User: A glycine, with no side chain to cover its backbone, lies in a helix at this site on the damage-inducible protein DinB from Bacteroidota. I have a 63-residue minibinder directed at it.

Target: MLQDLFSYNQDSNQRLIQAFIENRDQVTPKSIELMSHIINAHHIWNARIGQHKPDFGVWHIHNISDFLALDTSNHENTGIILDQSNLESVLEYKNSRGQFFQNKVSDILFHIINHSTYHRGQIAYDFRLNGVEPIVSDFIFYKR

Starting binder: SMENLTEEQRLFVRFYLSQMAQFFGMYKDAMKKGLEKHAKVLFELFQETSEEFVKMYDEMESQ

A model of the two together, with the target as the first chain:
Amino acid sequence: MLQDLFSYNQDSNQRLIQAFIENRDQVTPKSIELMSHIINAHHIWNARIGQHKPDFGVWHIHNISDFLALDTSNHENTGIILDQSNLESVLEYKNSRGQFFQNKVSDILFHIINHSTYHRGQIAYDFRLNGVEPIVSDFIFYKR
Amino acid sequence: SMENLTEEQRLFVRFYLSQMAQFFGMYKDAMKKGLEKHAKVLFELFQETSEEFVKMYDEMESQ
């Protein structure tokens, strides 16, 4: 189940990243911020689950040329988590304000997908306003 | 009918419904602010997502 959802998530991100690459002259700084945020949040959650220090903060701005490699790495690292972790285990962590939280690893993985989906919607909106073709990503296309 | 869907299919239904709700909420906010161009774009995205949802749901039920 989660492997299929993350395959869908990766396909959705990579189609969007291709649109960034093809439309460099039309994409906005806001869309670049939002895509960077999707990548950063996914990376930070992977790092928390793996008990590693993240490489960058949640609002770090990446170059468009780095998006594909970073997204690929995020999904490879999630693949390792899915293969090697007890998904029913509880992760304890602190947010940026030092508040303690506890969540099952599986619930954190669902959050990554929900968070990415929400911000891809914001990018689709921004793209449409600026004449950039929104990415079409649906269940039927993915499952073909 | 939702009771005939797998757990995975129900999750994808929730993703589409959440995206529809996102665009419609933003549409309503744009309408309240008088932002006509923004509201039109958001309603179009809502309509497109709704069409994809119906297509996806019909495919799920035909299996």

What kind of evidence is there for comparing variants?

Advisor: Every structure and binding outcome here is a computer prediction, with nothing measured.

User: The binder's Met60, on its second helix, rests against the target's Phe139. What does Met60Glu do?

Advisor: It ranks lower than the start, and the binder cannot be placed reliably. A charged side chain probably suits that aromatic neighbour poorly.

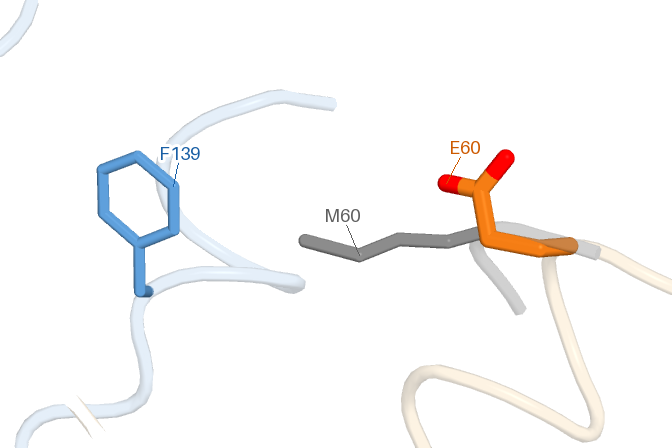
Met60Glu near target Phe139, with the old side chain gray, the new one orange and target residues blue. Only one of the repeated predictions is pictured each time, with dashes for its possible hydrogen bonds; the text counts only contacts that most of the models share.

User: On the first helix, Glu8 forms a salt bridge with the target's Lys143 and touches its like-charged Asp4, while Phe12 contacts target Leu5, Tyr8 and Phe139. What about Glu8Asp with Phe12Leu?

Advisor: The pair ranks about level with the start and is not kept. Asp8 loses the bridge, touches target Met1 and stays near Asp4, while Leu12 retains only Tyr8. The contacts don't explain why those losses are tolerated.

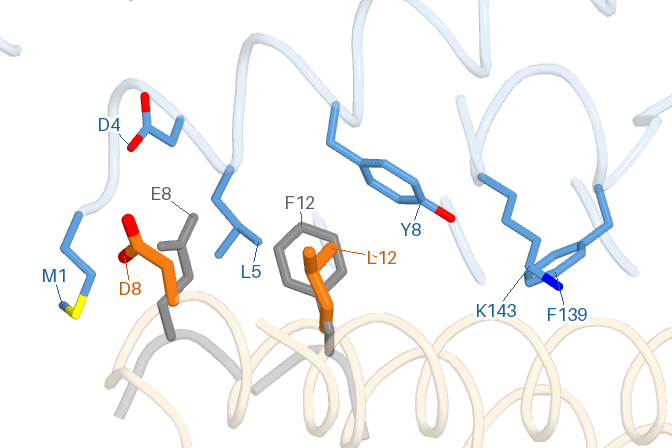
Glu8Asp and Phe12Leu with target Met1, Asp4, Leu5, Tyr8, Phe139 and Lys143.

User: Back at Met60, beside target Phe139, how does Met60Phe fare?

Advisor: It scores about the same, so the start stands. The new ring also meets Phe139, suggesting that either nonpolar side chain serves.

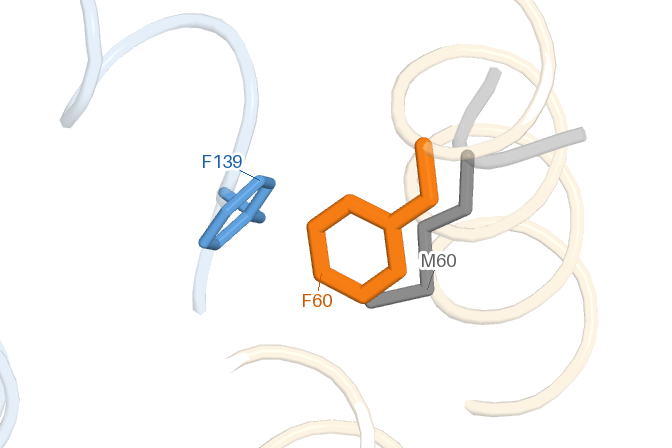
Met60Phe beside target Phe139.

User: Leu42, on the second helix, leans on the target's Tyr125. What happens with Leu42Ala?

Advisor: This variant ranks higher and becomes the best design so far. Ala42 still touches Tyr125, binder Met26 reaches target Gln122, and binder Lys37 contacts target Leu129 and hydrogen-bonds to its backbone. A smaller side chain may let the helices settle closer.

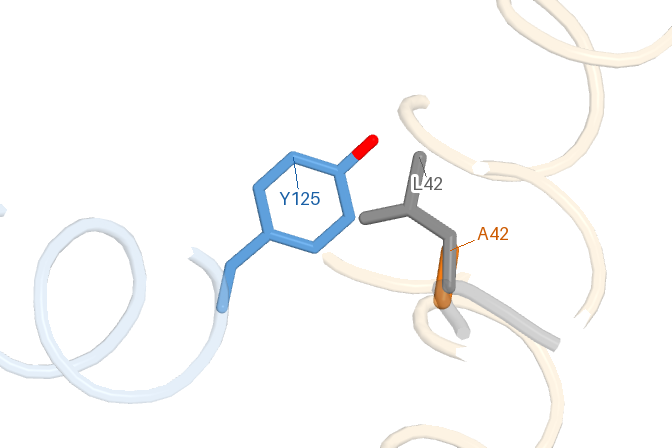
Leu42Ala beside target Tyr125.

User: Further along that helix, Glu48 makes a salt bridge with target Arg128. And Glu48Gln?

Advisor: It scores below the best design so far. Gln48 hydrogen-bonds to Arg128 and touches target Val136, but a neutral amide apparently cannot replace the charge pairing.

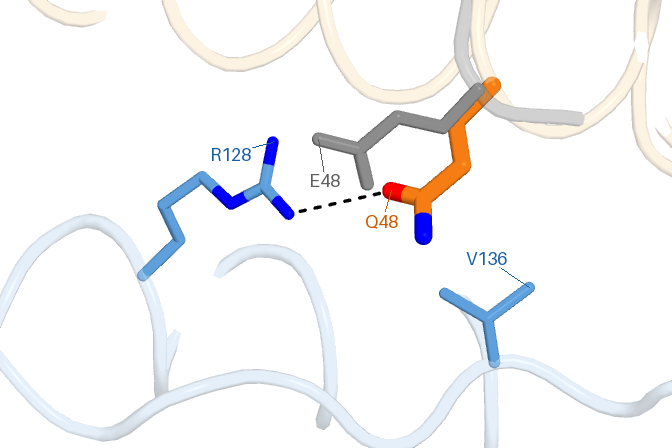
Glu48Gln with target Arg128 and Val136.

User: The binder's nearby Leu45 lies against target Tyr125 and Arg128. How does Leu45Ala compare?

Advisor: It is predicted to bind far worse, with no dependable bound arrangement. Alanine probably leaves a gap where leucine covered the tyrosine ring and the arginine's stem.

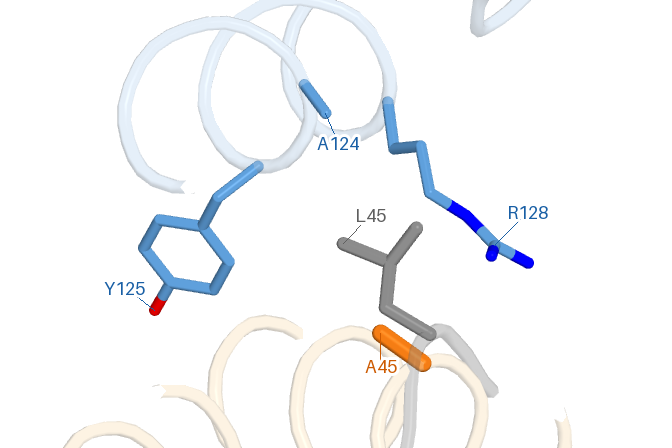
Leu45Ala with target Ala124, Tyr125 and Arg128.

User: On the same helix, Glu44 pairs with target Arg128, and Glu52 sits near the target's like-charged Asp138. What of Glu44Ala plus Glu52Asn?

Advisor: The ranking hardly moves, and neither is carried forward. Ala44 only grazes Arg128, and Asn52 brushes target Val136, Ser137 and Asp138. Losing an attraction may offset relieving a repulsion, or both may matter little.

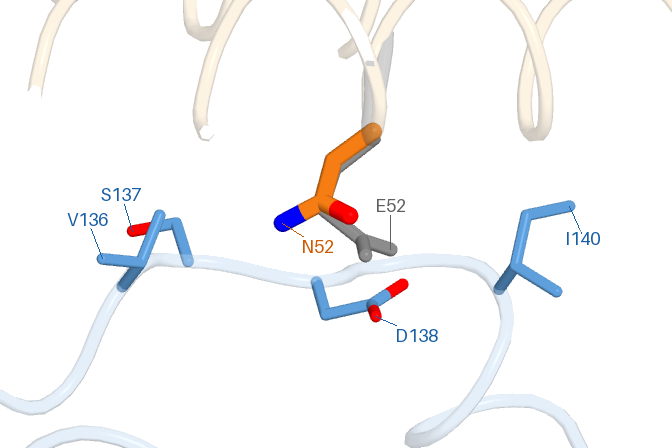
Glu52Asn with target Val136, Ser137, Asp138 and Ile140.

User: What if Leu45, against target Tyr125 and Arg128, takes the substitution Leu45Pro?

Advisor: That ranks far lower, and the binder's position becomes uncertain. Like alanine, proline lacks leucine's reach, and it probably distorts the helix too.

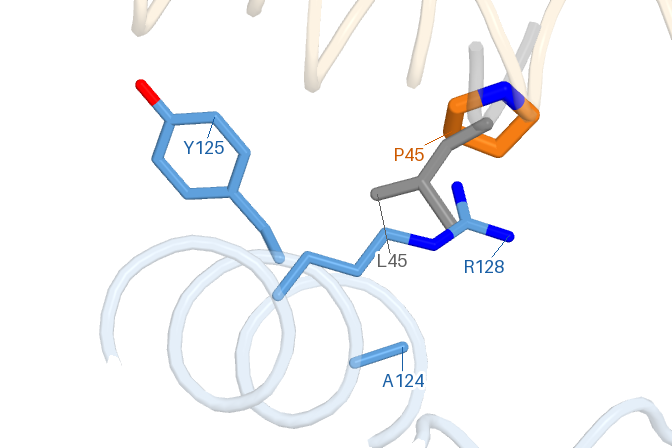
Leu45Pro with target Ala124, Tyr125 and Arg128.

User: Phe23, on the first helix, covers that target glycine, Gly121. What does Phe23Leu do?

Advisor: It scores far below the best design so far, and no trustworthy complex emerges. A flat ring can lie on the backbone that glycine leaves bare, which branched leucine may be unable to match.

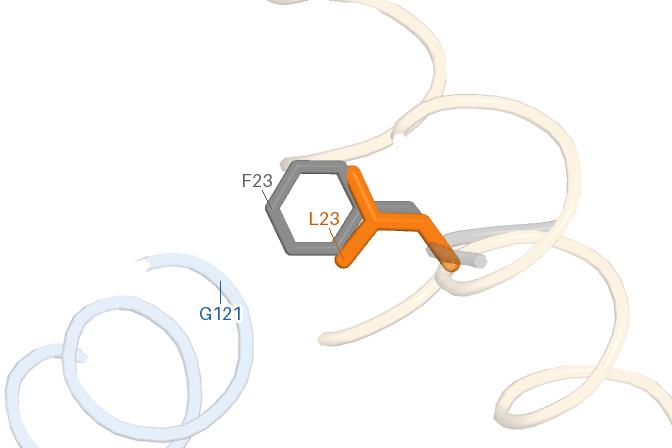
Phe23Leu at target Gly121.

User: And Phe23Met, replacing the same ring over Gly121?

Advisor: Predicted binding is worse. Met23 still reaches Gly121 and binder Gln19 gains target Thr117, but binder Met26 loses target Gln122. A flexible chain seems only a partial substitute for the ring.

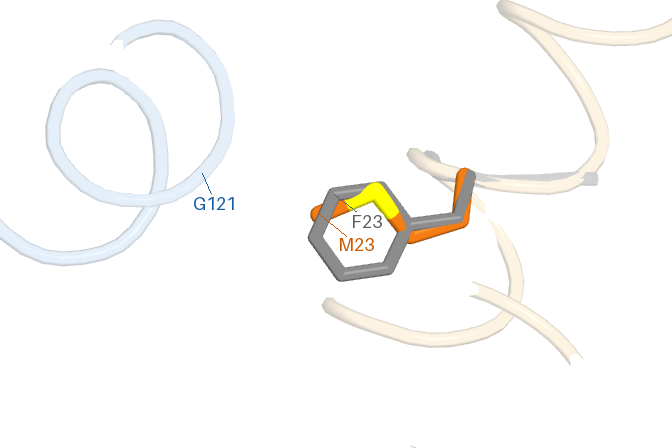
Phe23Met at target Gly121.

User: Early in the first helix, Glu7 touches the target's Met1. How about Glu7Leu?

Advisor: It comes out about even and is not adopted. Leu7 also touches Met1, so this contact seems to gain little from a greasier side chain.

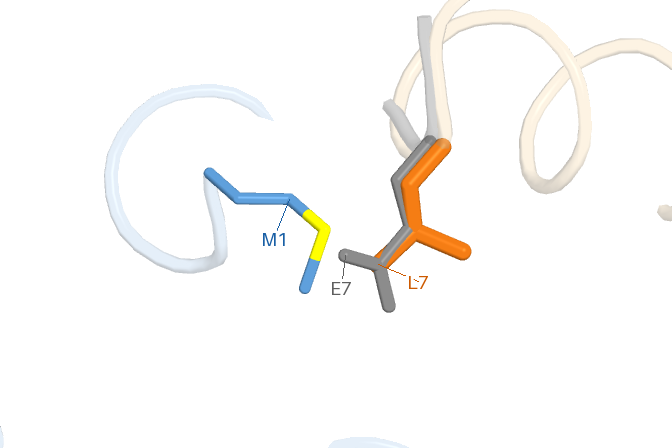
Glu7Leu beside target Met1.

User: In the best design so far, Glu59 skims target Ile140 and Lys143, and Met60 now lacks a consistent partner. What do Glu59Ala and Met60Phe do together?

Advisor: They score above that design, and both join Leu42Ala. Ala59 lightly touches Ile140, while Phe60 rests on target Phe139. Ring packing and alanine's preference for helices may help, but Met60Phe alone was neutral earlier and Glu59Ala is not isolated, so neither gets sole credit.

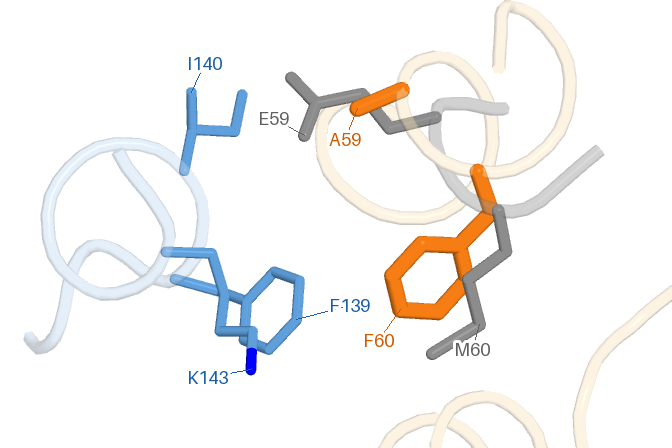
Glu59Ala and Met60Phe with target Phe139, Ile140 and Lys143.

User: Phe15, midway along the first helix, contacts target Leu5 and Ile113. What follows from Phe15Leu?

Advisor: It is predicted to bind far better and is carried forward. Leu15 nestles among target Tyr8, Ile113, Asn114 and Thr117. Binder Glu8 trades its bridge to target Lys143 for contact with Leu2 and hydrogen bonds to the backbone of Gln3 and Asp4, while binder Met26 loses target Gln122. The smaller residue probably lets the helix seat more snugly.

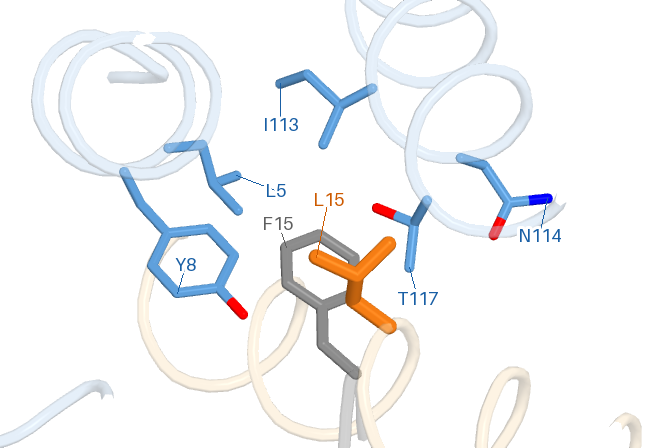
Phe15Leu with target Leu5, Tyr8, Ile113, Asn114 and Thr117.

User: Phe23 still sits on target Gly121. How does Phe23Trp do?

Advisor: It ranks lower. Trp23 keeps Gly121, but binder Leu15 and Leu45 lose target Asn114 and Ala124 respectively, and binder Gln19 loses its hydrogen bond to the backbone of target Thr117. The larger ring may prop the interface apart.

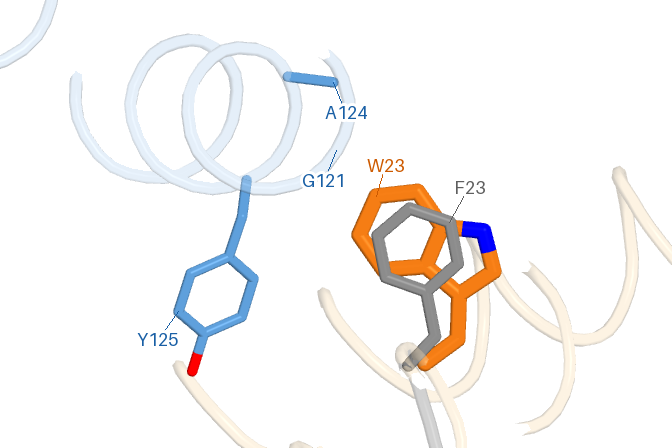
Phe23Trp with target Gly121, Ala124 and Tyr125.

User: Glu7 touches target Met1, and Leu15 meets target Tyr8, Ile113, Asn114 and Thr117. What about Glu7Asp with Leu15Phe?

Advisor: The pair scores far below the best design so far. Asp7 scarcely reaches Met1, Phe15 returns to target Leu5 and Ile113, and binder Glu8 loses its hydrogen bonds to target Gln3 and Asp4. Undoing Phe15Leu is the likely cause, given its effect alone, though Asp7 may contribute.

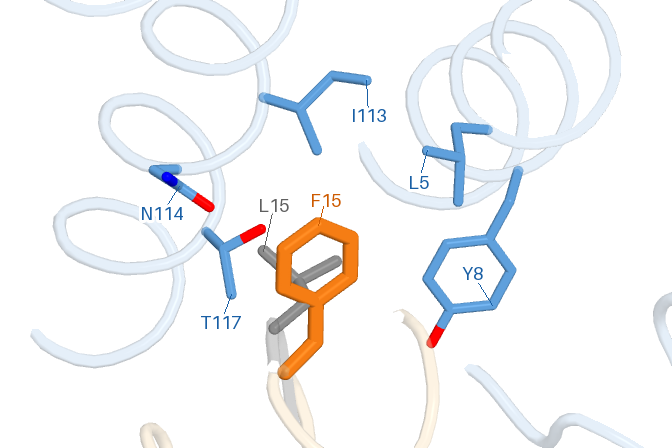
Leu15Phe with target Leu5, Tyr8, Ile113, Asn114 and Thr117.

User: Leu11, on the first helix, contacts target Leu5 and Phe110, while Phe23 covers target Gly121. And Leu11Phe with Phe23Ile?

Advisor: This variant ranks far lower. Phe11 adds target Ile113, but Ile23 has no lasting contact, and binder Glu8 swaps its hydrogen bonds to target Gln3 and Asp4 for the Lys143 bridge. Harm from losing the Phe23 ring would fit the other variants, but the two effects cannot be separated.

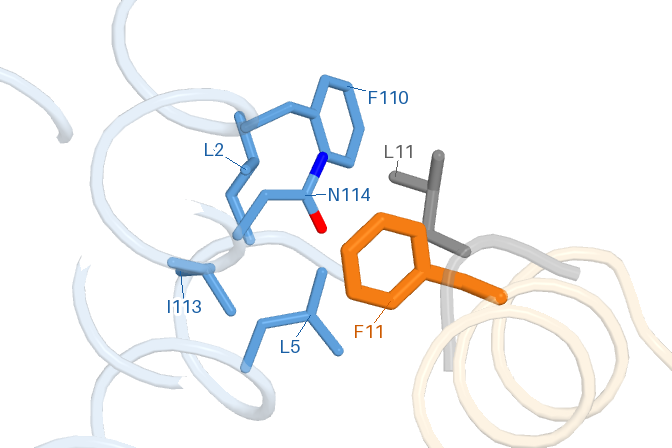
Leu11Phe with target Leu2, Leu5, Phe110, Ile113 and Asn114.

User: Which design is best overall?

Advisor: The one carrying Phe15Leu, Leu42Ala, Glu59Ala and Met60Phe. It ranks far higher than the start, and its interface is predicted with confidence.

Final binder: SMENLTEEQRLFVRLYLSQMAQFFGMYKDAMKKGLEKHAKVAFELFQETSEEFVKMYDAFESQ

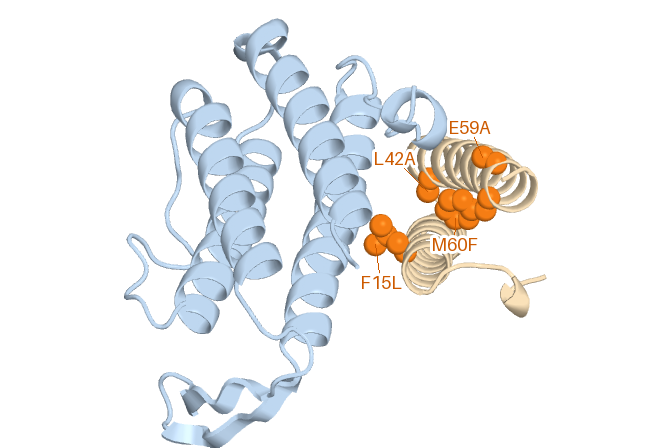
The final complex, with the target pale blue, the binder pale orange and side chains that differ from the start as orange spheres.

User: So what does this target want from a binder?

Advisor: The predictions favor nonpolar side chains of well-matched size: Phe23 over target Gly121, Leu45 against target Ala124, Tyr125 and Arg128, and Leu15 among target Tyr8, Ile113, Asn114 and Thr117. They also favor a small Ala42 beside target Tyr125, a negative Glu48 for target Arg128, and Ala59 together with Phe60 near target Phe139. Binder position 7 accepts glutamate or leucine.

On the binder, they disfavor added bulk at 15 or 42, leucine, methionine or tryptophan at 23, alanine or proline at 45, a neutral amide at 48, and glutamate at 60.